# An antibody Fv against a Myxococcia polyhydroxyalkanoic acid system protein

The starting design is an antibody Fv that sits across the strands and an adjoining helix of its target, a polyhydroxyalkanoic acid system protein from Myxococcia. All structures and binding effects here are computed, not measured.

Target: MAKVVVQQNHSLSPDEAISKIAGFQEMMAKYGVKAKWKGHHADLKGLGVSGSIDVSDSEVVVTLKLGMMAKAAGVDADRLKKSIEKRLGPALSDG

Starting design: VH: EVQLVQSGAEVKKPGESLKISCKGSGYTSDNYLIGWVRQMPGKGLEWMGIIDPEKGTIRYSPSFQGQVTISADKSITTAYLQWSSLKASDTAMYYCARYEELDFEFKEHWGQGTLVTVSS VL: DIVMTQTPLSSPVTLGQPASISCRSSQSFSEPEATDDFYWLQQRPGQPPRLLIYEASERASGVPDRFSGSGAGTDFTLKISRVEAEDVGVYYCMQSLESPPTFGGGTKVEIK

Predicted complex (target, then binder):
Amino acid sequence: MAKVVVQQNHSLSPDEAISKIAGFQEMMAKYGVKAKWKGHHADLKGLGVSGSIDVSDSEVVVTLKLGMMAKAAGVDADRLKKSIEKRLGPALSDG
Amino acid sequence: EVQLVQSGAEVKKPGESLKISCKGSGYTSDNYLIGWVRQMPGKGLEWMGIIDPEKGTIRYSPSFQGQVTISADKSITTAYLQWSSLKASDTAMYYCARYEELDFEFKEHWGQGTLVTVSS
Amino acid sequence: DIVMTQTPLSSPVTLGQPASISCRSSQSFSEPEATDDFYWLQQRPGQPPRLLIYEASERASGVPDRFSGSGAGTDFTLKISRVEAEDVGVYYCMQSLESPPTFGGGTKVEIK
């Protein structure tokens, strides 16, 4: 089992941060990973993938666990981590 | 409704080749895997390997690596299990199974099985 | 490989009485969400297997509520609250935590 944790700081409200990462969620949905929100927490699920998004006043934390079926589908933990970092940073910038 | 229909029973002799098929219908997504499972007569289930037909990635159980070939033709939603030279010990029921995650529900569908009998 | 050890091997049960099946894993499902990789399957006589329980405790679609799964760590249990004639068959636990996925040896449930 491989784990991916990405933390990204932000200066937005939690609701604003959630709206800014909607495109990231749509990208994940194309790969079969869906989010189910309750407040500022989301559960994430896909084939061989489970995890969460936690949104606070100051940060967004994405946590993913990759099981055997995710690895069989060609998911690489290091590449996934870099891809998440690349997308969350720009999305949460307020400039 | 997802359905998996496997090719018919086979009676073979040692040393012969064989390719059995698992044809799917009713698929609701491209994010799935096909696994092959052996059940020897009177025995339990053994996982043989798994394929992602869209990406072409394959993983074998170490016990089956080099013993069988798993492949797929995504254009006809069909997965295959193949032997280049059958042994009597290959006599078993072979199942295909489809795995997917859809809306927070894990889904698993099985073919009806293909009985392979290998005897002199 | 992760070894999944089921007990009992055979469970004769009076119709309408409960049945309990245990599965012990050689490797702990100790992380949060690790139980997402634990399953129970049912194989009725002459039929392919079917999924009963995923994520250790979630019933698959169409599975009656008399089936329940529980467990964590190395010990998992499938319970049938009131066995019916259609519940005869062999039950397998399965893990997909590590490659290769592995099954337990099976538990035969039969009406006595």

Numbering runs sequentially along each chain, without an antibody scheme. CDR-H3 lies on the target's lysine-rich strands and its loop residue Leu47, while CDR-H1 and CDR-H2 meet the helix around Ala72 and Ala73. The light chain forms salt bridges to target Lys45 and reaches Met1, Ser50, Lys65 and Met68. Each round is compared with the template, meaning the best design so far.

## The heavy-chain loops on the strands and helix

In round 1, the heavy-chain p.Phe104Met variant is predicted to bind far less tightly than the template. Phe104 lies across target Lys34, Ala35, Lys36, Asp43, Leu44 and Lys45, whereas methionine reaches only Lys36, Asp43 and Lys45. Lysines have long hydrocarbon stems, and a flat ring probably covers them better than a narrow, flexible chain. Phenylalanine stays.

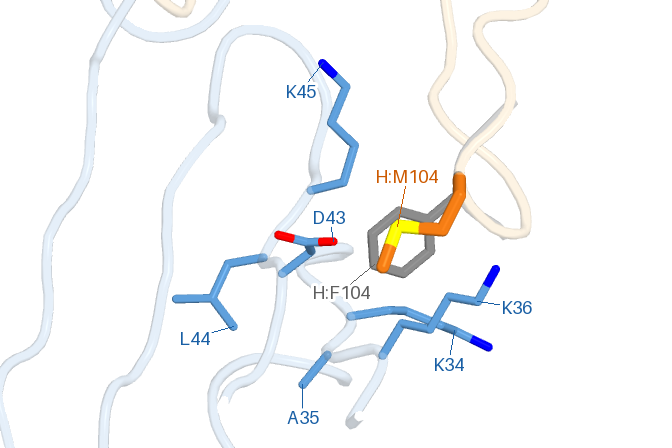
Heavy-chain p.Phe104Met, with the old side chain gray, the new one orange, and target Lys34 to Lys36 and Asp43 to Lys45 blue. Dashes in these pictures mark polar contacts in a single prediction; a bond that most other predictions lack is treated as absent in the text.

Round 2 is heavy-chain p.Tyr32Met, which in silico should lower affinity sharply. Tyr32 only grazes target Leu47, and the variant cannot be placed reliably on the target. So small a contact does not explain the loss, though an effect on loop shape is possible. The swap is dropped.

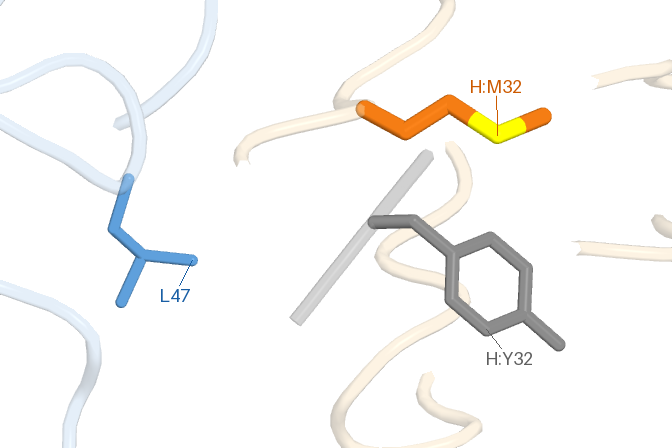
Heavy-chain p.Tyr32Met beside target Leu47.

For round 3, heavy-chain p.Thr57Asn, the computed call is better binding. Threonine hydrogen-bonds to the backbone of target Ala72, and asparagine bonds to that of Ala73 instead. Its longer reach may suit the exposed backbone at the end of the helix. Asn57 joins the template.

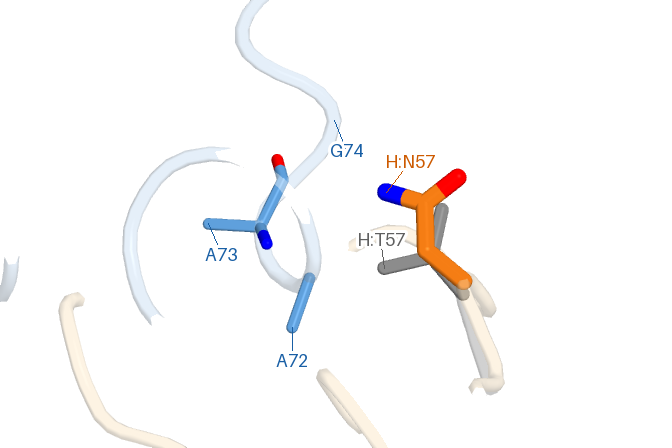
Heavy-chain p.Thr57Asn beside target Ala72, Ala73 and Gly74.

Carrying heavy-chain p.Tyr32Glu + p.Arg59Tyr + p.Phe106Met and light-chain p.Ser96Gly, the modelled complex of round 4 appears far less stable than the template. Beforehand, heavy-chain Tyr32 grazes target Leu47, Arg59 rests against target Lys71 and Ala72, and Phe106 covers target Leu47 and Met69. Light-chain Ser96 shares a backbone hydrogen bond with target Met68. The variant has no dependable placement, so its contacts are unknown and no single swap can be blamed. None is kept.

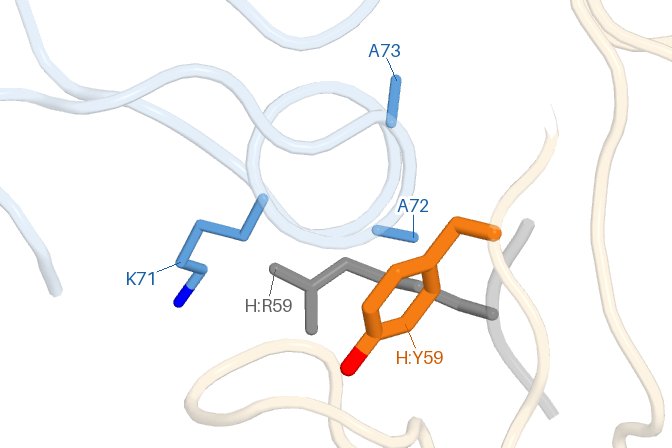
Heavy-chain p.Arg59Tyr beside target Lys71, Ala72 and Ala73.

In round 5, the predicted effect of heavy-chain p.Tyr99Val on binding is roughly neutral. Tyrosine touches target Met69, while valine touches both Met69 and Leu47. Elsewhere, heavy-chain Asn31 gains target Gly32, light-chain Ser96 trades its hydrogen bond to target Met68 for packing, and light-chain Leu97 loses target Met1. These changes may cancel out, and the template keeps tyrosine.

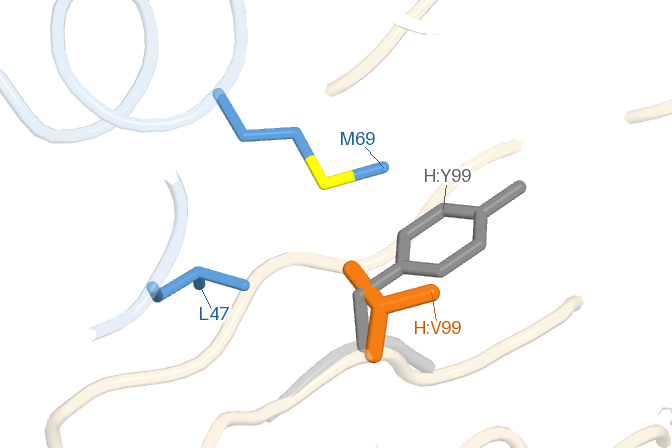
Heavy-chain p.Tyr99Val beside target Leu47 and Met69.

With heavy-chain p.Glu101Tyr in round 6, the binder is expected to attach far less firmly. Glutamate lies along target Lys45, Gly46 and Leu47. With tyrosine the Fv shifts, leaving the ring just brushing target Ala70 and Val75. Heavy-chain Leu33, Phe104 and Phe106 lose target Ala72, Leu44 and Met69, respectively. The cost seems to come from that displacement in this particular template, and the swap is discarded.

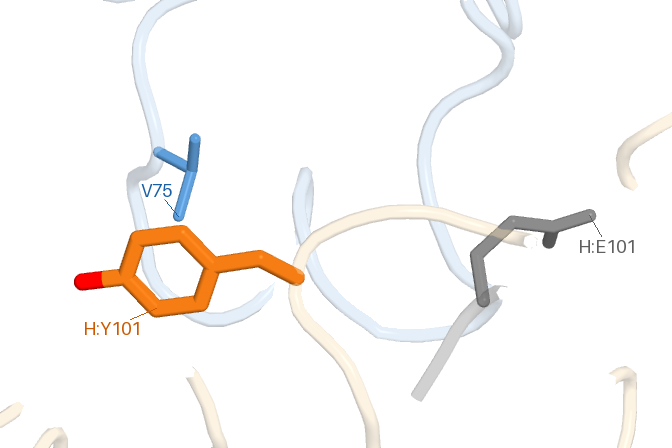
Heavy-chain p.Glu101Tyr near target Val75, with the old binder laid onto the new pose.

## CDR-L1 and the surface around target Lys65

The light-chain p.Asp37Phe variant of round 7 is predicted to bind more tightly than the template. Aspartate hardly reaches target Gly67, but phenylalanine settles against Met1, Gly48, Lys65 and Gly67. Glycines leave the backbone exposed, which plausibly gives a ring room to lie close. Among other adjustments, heavy-chain Trp47 picks up target Met68 and heavy-chain Phe104 loses target Leu44. Phe37 is carried forward.

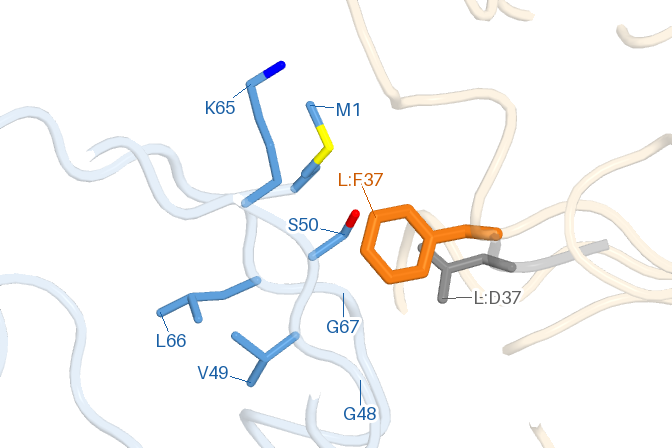
Light-chain p.Asp37Phe among target Met1, Gly48, Ser50, Lys65 and Gly67.

Round 8 combines heavy-chain p.Asn31Tyr with light-chain p.Glu33Phe + p.Ser99Asp + p.Pro101Leu, and in silico the set should raise affinity. Light-chain position 33 gives up a salt bridge to target Lys65 and spreads a ring over Ser50, Gly51, Thr63 and Lys65. Heavy-chain Tyr31 rests on target Gly32, which asparagine only skimmed. Light-chain positions 99 and 101 touch target Met68 both before and after. Broader packing may account for the gain, but no swap is tested alone. All four enter the template.

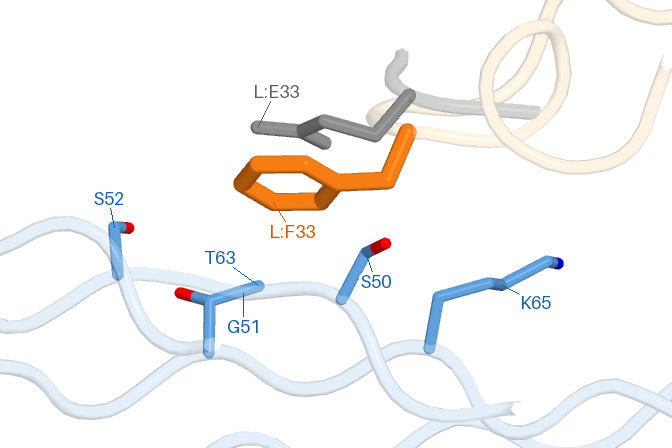
Light-chain p.Glu33Phe beside target Ser50, Gly51, Ser52, Thr63 and Lys65.

## Around target Leu47

For round 9, heavy-chain p.Glu101Asp, the computed call is no real difference. The shorter acid keeps target Gly46 and Leu47 but no longer reaches Lys45, suggesting that this contact adds little. Glutamate stays.

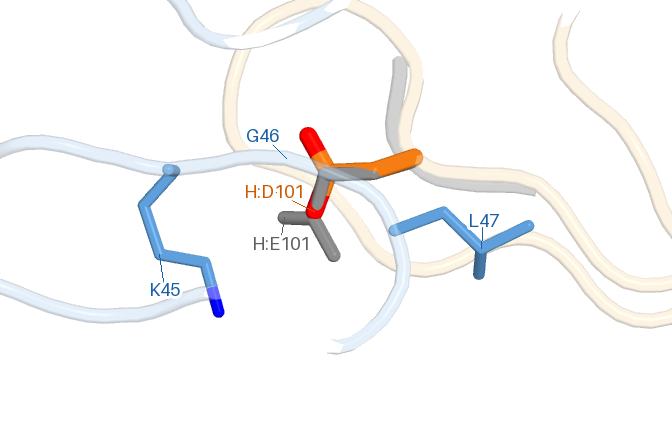
Heavy-chain p.Glu101Asp beside target Lys45, Gly46 and Leu47.

Carrying heavy-chain p.Tyr32Leu, the modelled complex of round 10 appears about as stable as the template. Both side chains make only glancing contact with target Leu47. A ring is evidently not required here, and the contacts do not explain why methionine fared so differently on an earlier template. Tyrosine is retained.

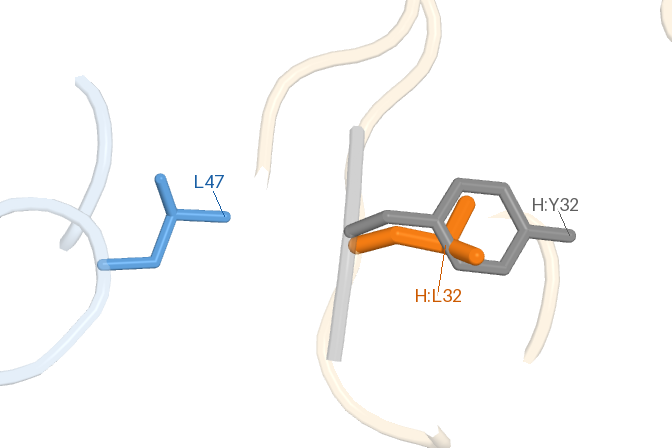
Heavy-chain p.Tyr32Leu beside target Leu47.

In round 11, the predicted effect of heavy-chain p.Leu33His is about neutral. Histidine keeps leucine's contacts with target Leu47, Met69, Ala72 and Ala73, and adds a hydrogen bond to the Met69 backbone. Heavy-chain Ile50 gains target Met69 as light-chain Ser96 loses it, and heavy-chain Asp52 loses target Ala73. The new bond may only repay the cost of burying a polar group. Leucine stays.

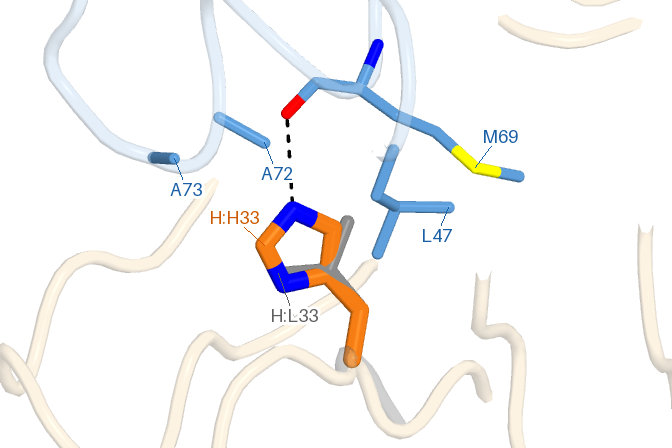
Heavy-chain p.Leu33His among target Leu47, Met69, Ala72 and Ala73.

## The helix end and target Lys45

With heavy-chain p.Lys55Ile in round 12, the binder is expected to attach about as firmly as before. Lysine's hydrogen bond to the backbone of target Ala73 gives way to faint contact with Ala73 and Gly74. Heavy-chain Asn57 perhaps compensates, since it gains bonds to the backbone of target Lys71 and Ala72. The template is unchanged.

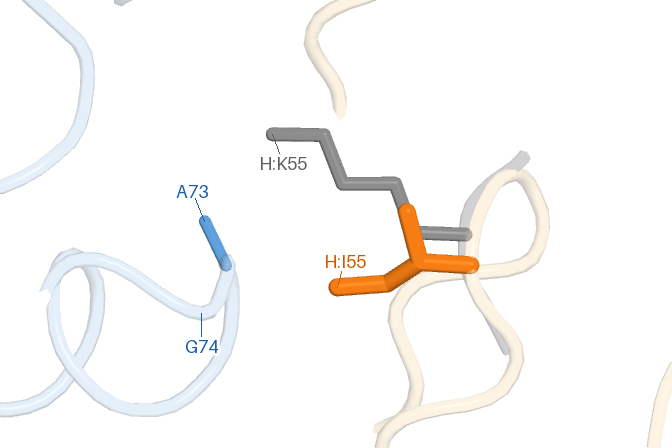
Heavy-chain p.Lys55Ile beside target Ala73 and Gly74.

The light-chain p.Glu55Gln variant of round 13 is predicted to bind about as well as the template. Removing the charge reduces a salt bridge with target Lys45 to a slight touch. Light-chain Asp36 also pairs with that lysine, which may make a second acid dispensable. The swap is not kept.

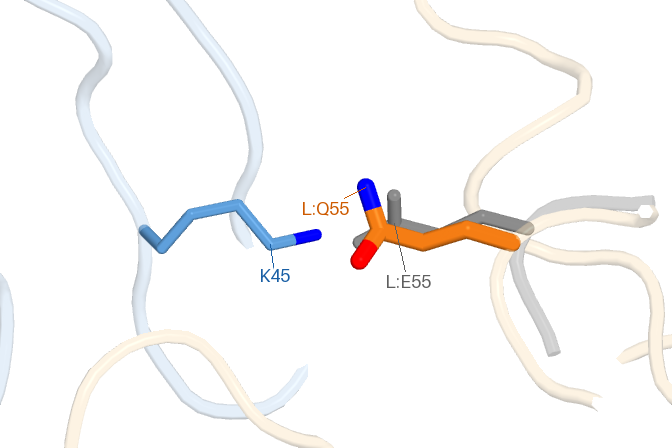
Light-chain p.Glu55Gln beside target Lys45.

Round 14 is heavy-chain p.Asp52Phe, which in silico should leave affinity much as it is. Either residue rests on target Ala73, so the ring finds no additional partner. Heavy-chain Lys55 loses its bond to that alanine, and target Leu47 exchanges contact with heavy-chain Phe106 for heavy-chain Tyr31. Aspartate remains.

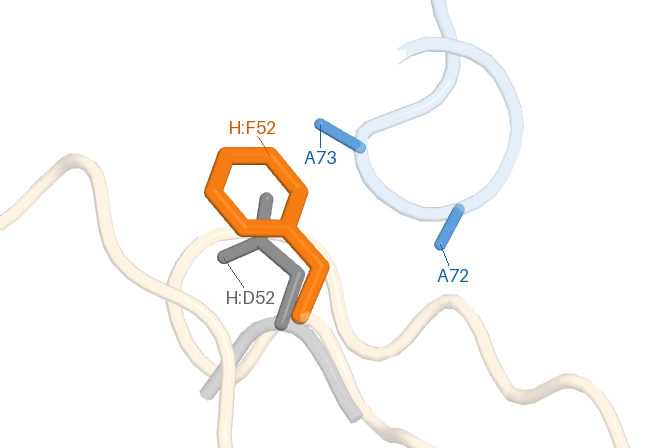
Heavy-chain p.Asp52Phe beside target Ala72 and Ala73.

## The edge near target Gly32

For round 15, heavy-chain p.Tyr31Trp, the computed call is no appreciable difference. Tryptophan keeps target Gly32 and adds the target's own Tyr31, while heavy-chain Phe106 loses target Leu47. A larger ring seems to bring no net benefit, and the template keeps tyrosine.

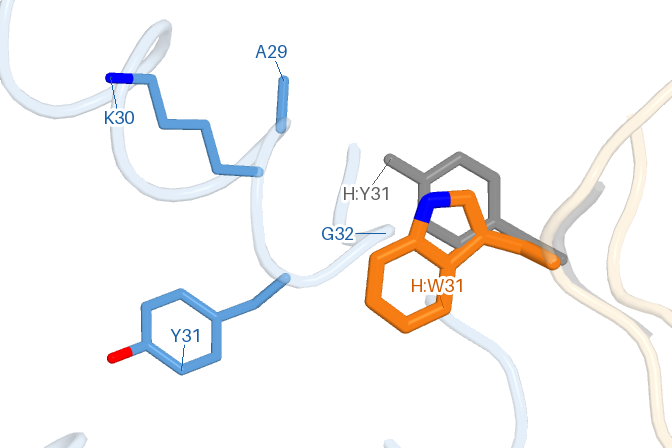
Heavy-chain p.Tyr31Trp beside target Ala29, Lys30, Tyr31 and Gly32.

Carrying heavy-chain p.Tyr31Phe + p.Glu101Tyr and light-chain p.Ser30Asp + p.Asp99Ser, the modelled complex of round 16 appears about as stable as the template. Heavy-chain Phe31 extends the contact from target Gly32 to Lys30 and Tyr31, while heavy-chain Phe104 loses target Asp43. Light-chain position 30 has no steady partner either way, and position 99 stays on target Met68.

Unlike in round 6, heavy-chain Tyr101 preserves glutamate's contacts with target Lys45, Gly46 and Leu47. Its effect apparently depends on context, though either the newer template or the accompanying swaps could be responsible. The set is not adopted.

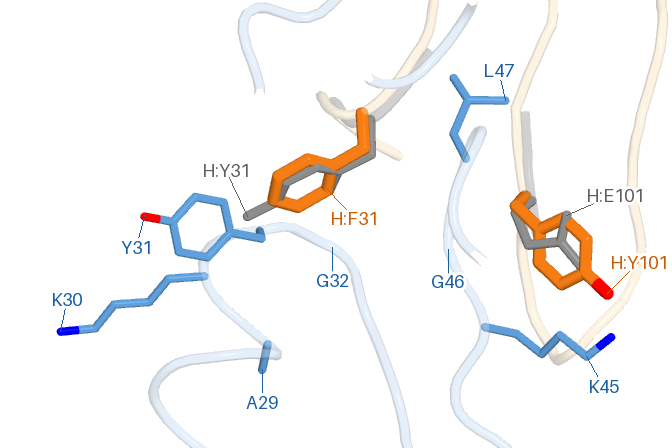
Heavy-chain p.Tyr31Phe + p.Glu101Tyr with target Ala29 to Gly32 and Lys45 to Leu47.

## The whole interface

The best design is the template from round 8, predicted to bind far better than the start. It carries heavy-chain p.Asn31Tyr + p.Thr57Asn and light-chain p.Glu33Phe + p.Asp37Phe + p.Ser99Asp + p.Pro101Leu.

Final design: VH: EVQLVQSGAEVKKPGESLKISCKGSGYTSDYYLIGWVRQMPGKGLEWMGIIDPEKGNIRYSPSFQGQVTISADKSITTAYLQWSSLKASDTAMYYCARYEELDFEFKEHWGQGTLVTVSS VL: DIVMTQTPLSSPVTLGQPASISCRSSQSFSEPFATDFFYWLQQRPGQPPRLLIYEASERASGVPDRFSGSGAGTDFTLKISRVEAEDVGVYYCMQSLEDPLTFGGGTKVEIK

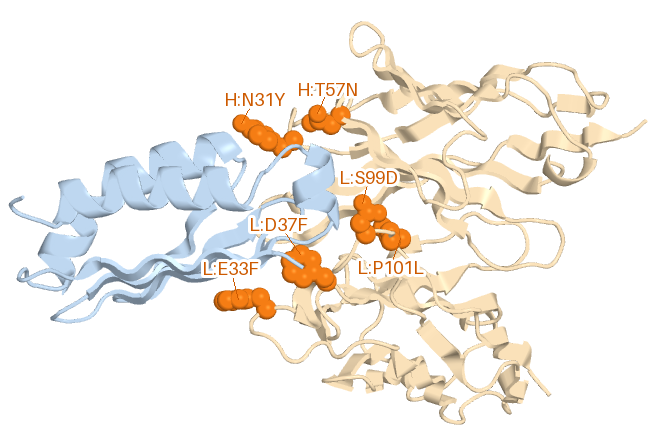
The final complex, with the target pale blue, the binder pale orange and side chains that differ from the start as orange spheres.

The predictions favor aromatic rings against this target's lysine stems and glycine-rich surfaces. The clearest cases are heavy-chain Phe104 and light-chain Phe37, while light-chain Phe33 and heavy-chain Tyr31 are supported only as part of a group. Near the helix end, asparagine is preferred to threonine at heavy-chain 57, although its hydrogen bond does not persist in the final model.

Heavy-chain Leu33, Tyr99 and Phe106 cover the hydrophobic patch at target Leu47 and Met69, with some latitude at the first two positions. Light-chain Asp36 and Glu55 pair with target Lys45, though the charge on Glu55 appears optional. Extra bulk at heavy-chain 52, or beyond tyrosine at heavy-chain 31, brings no predicted gain. The models argue against methionine at heavy-chain 104 or 32, and favor an acid at heavy-chain 101 as the safer choice, since tyrosine there is tolerated in one setting and displaces the Fv in another.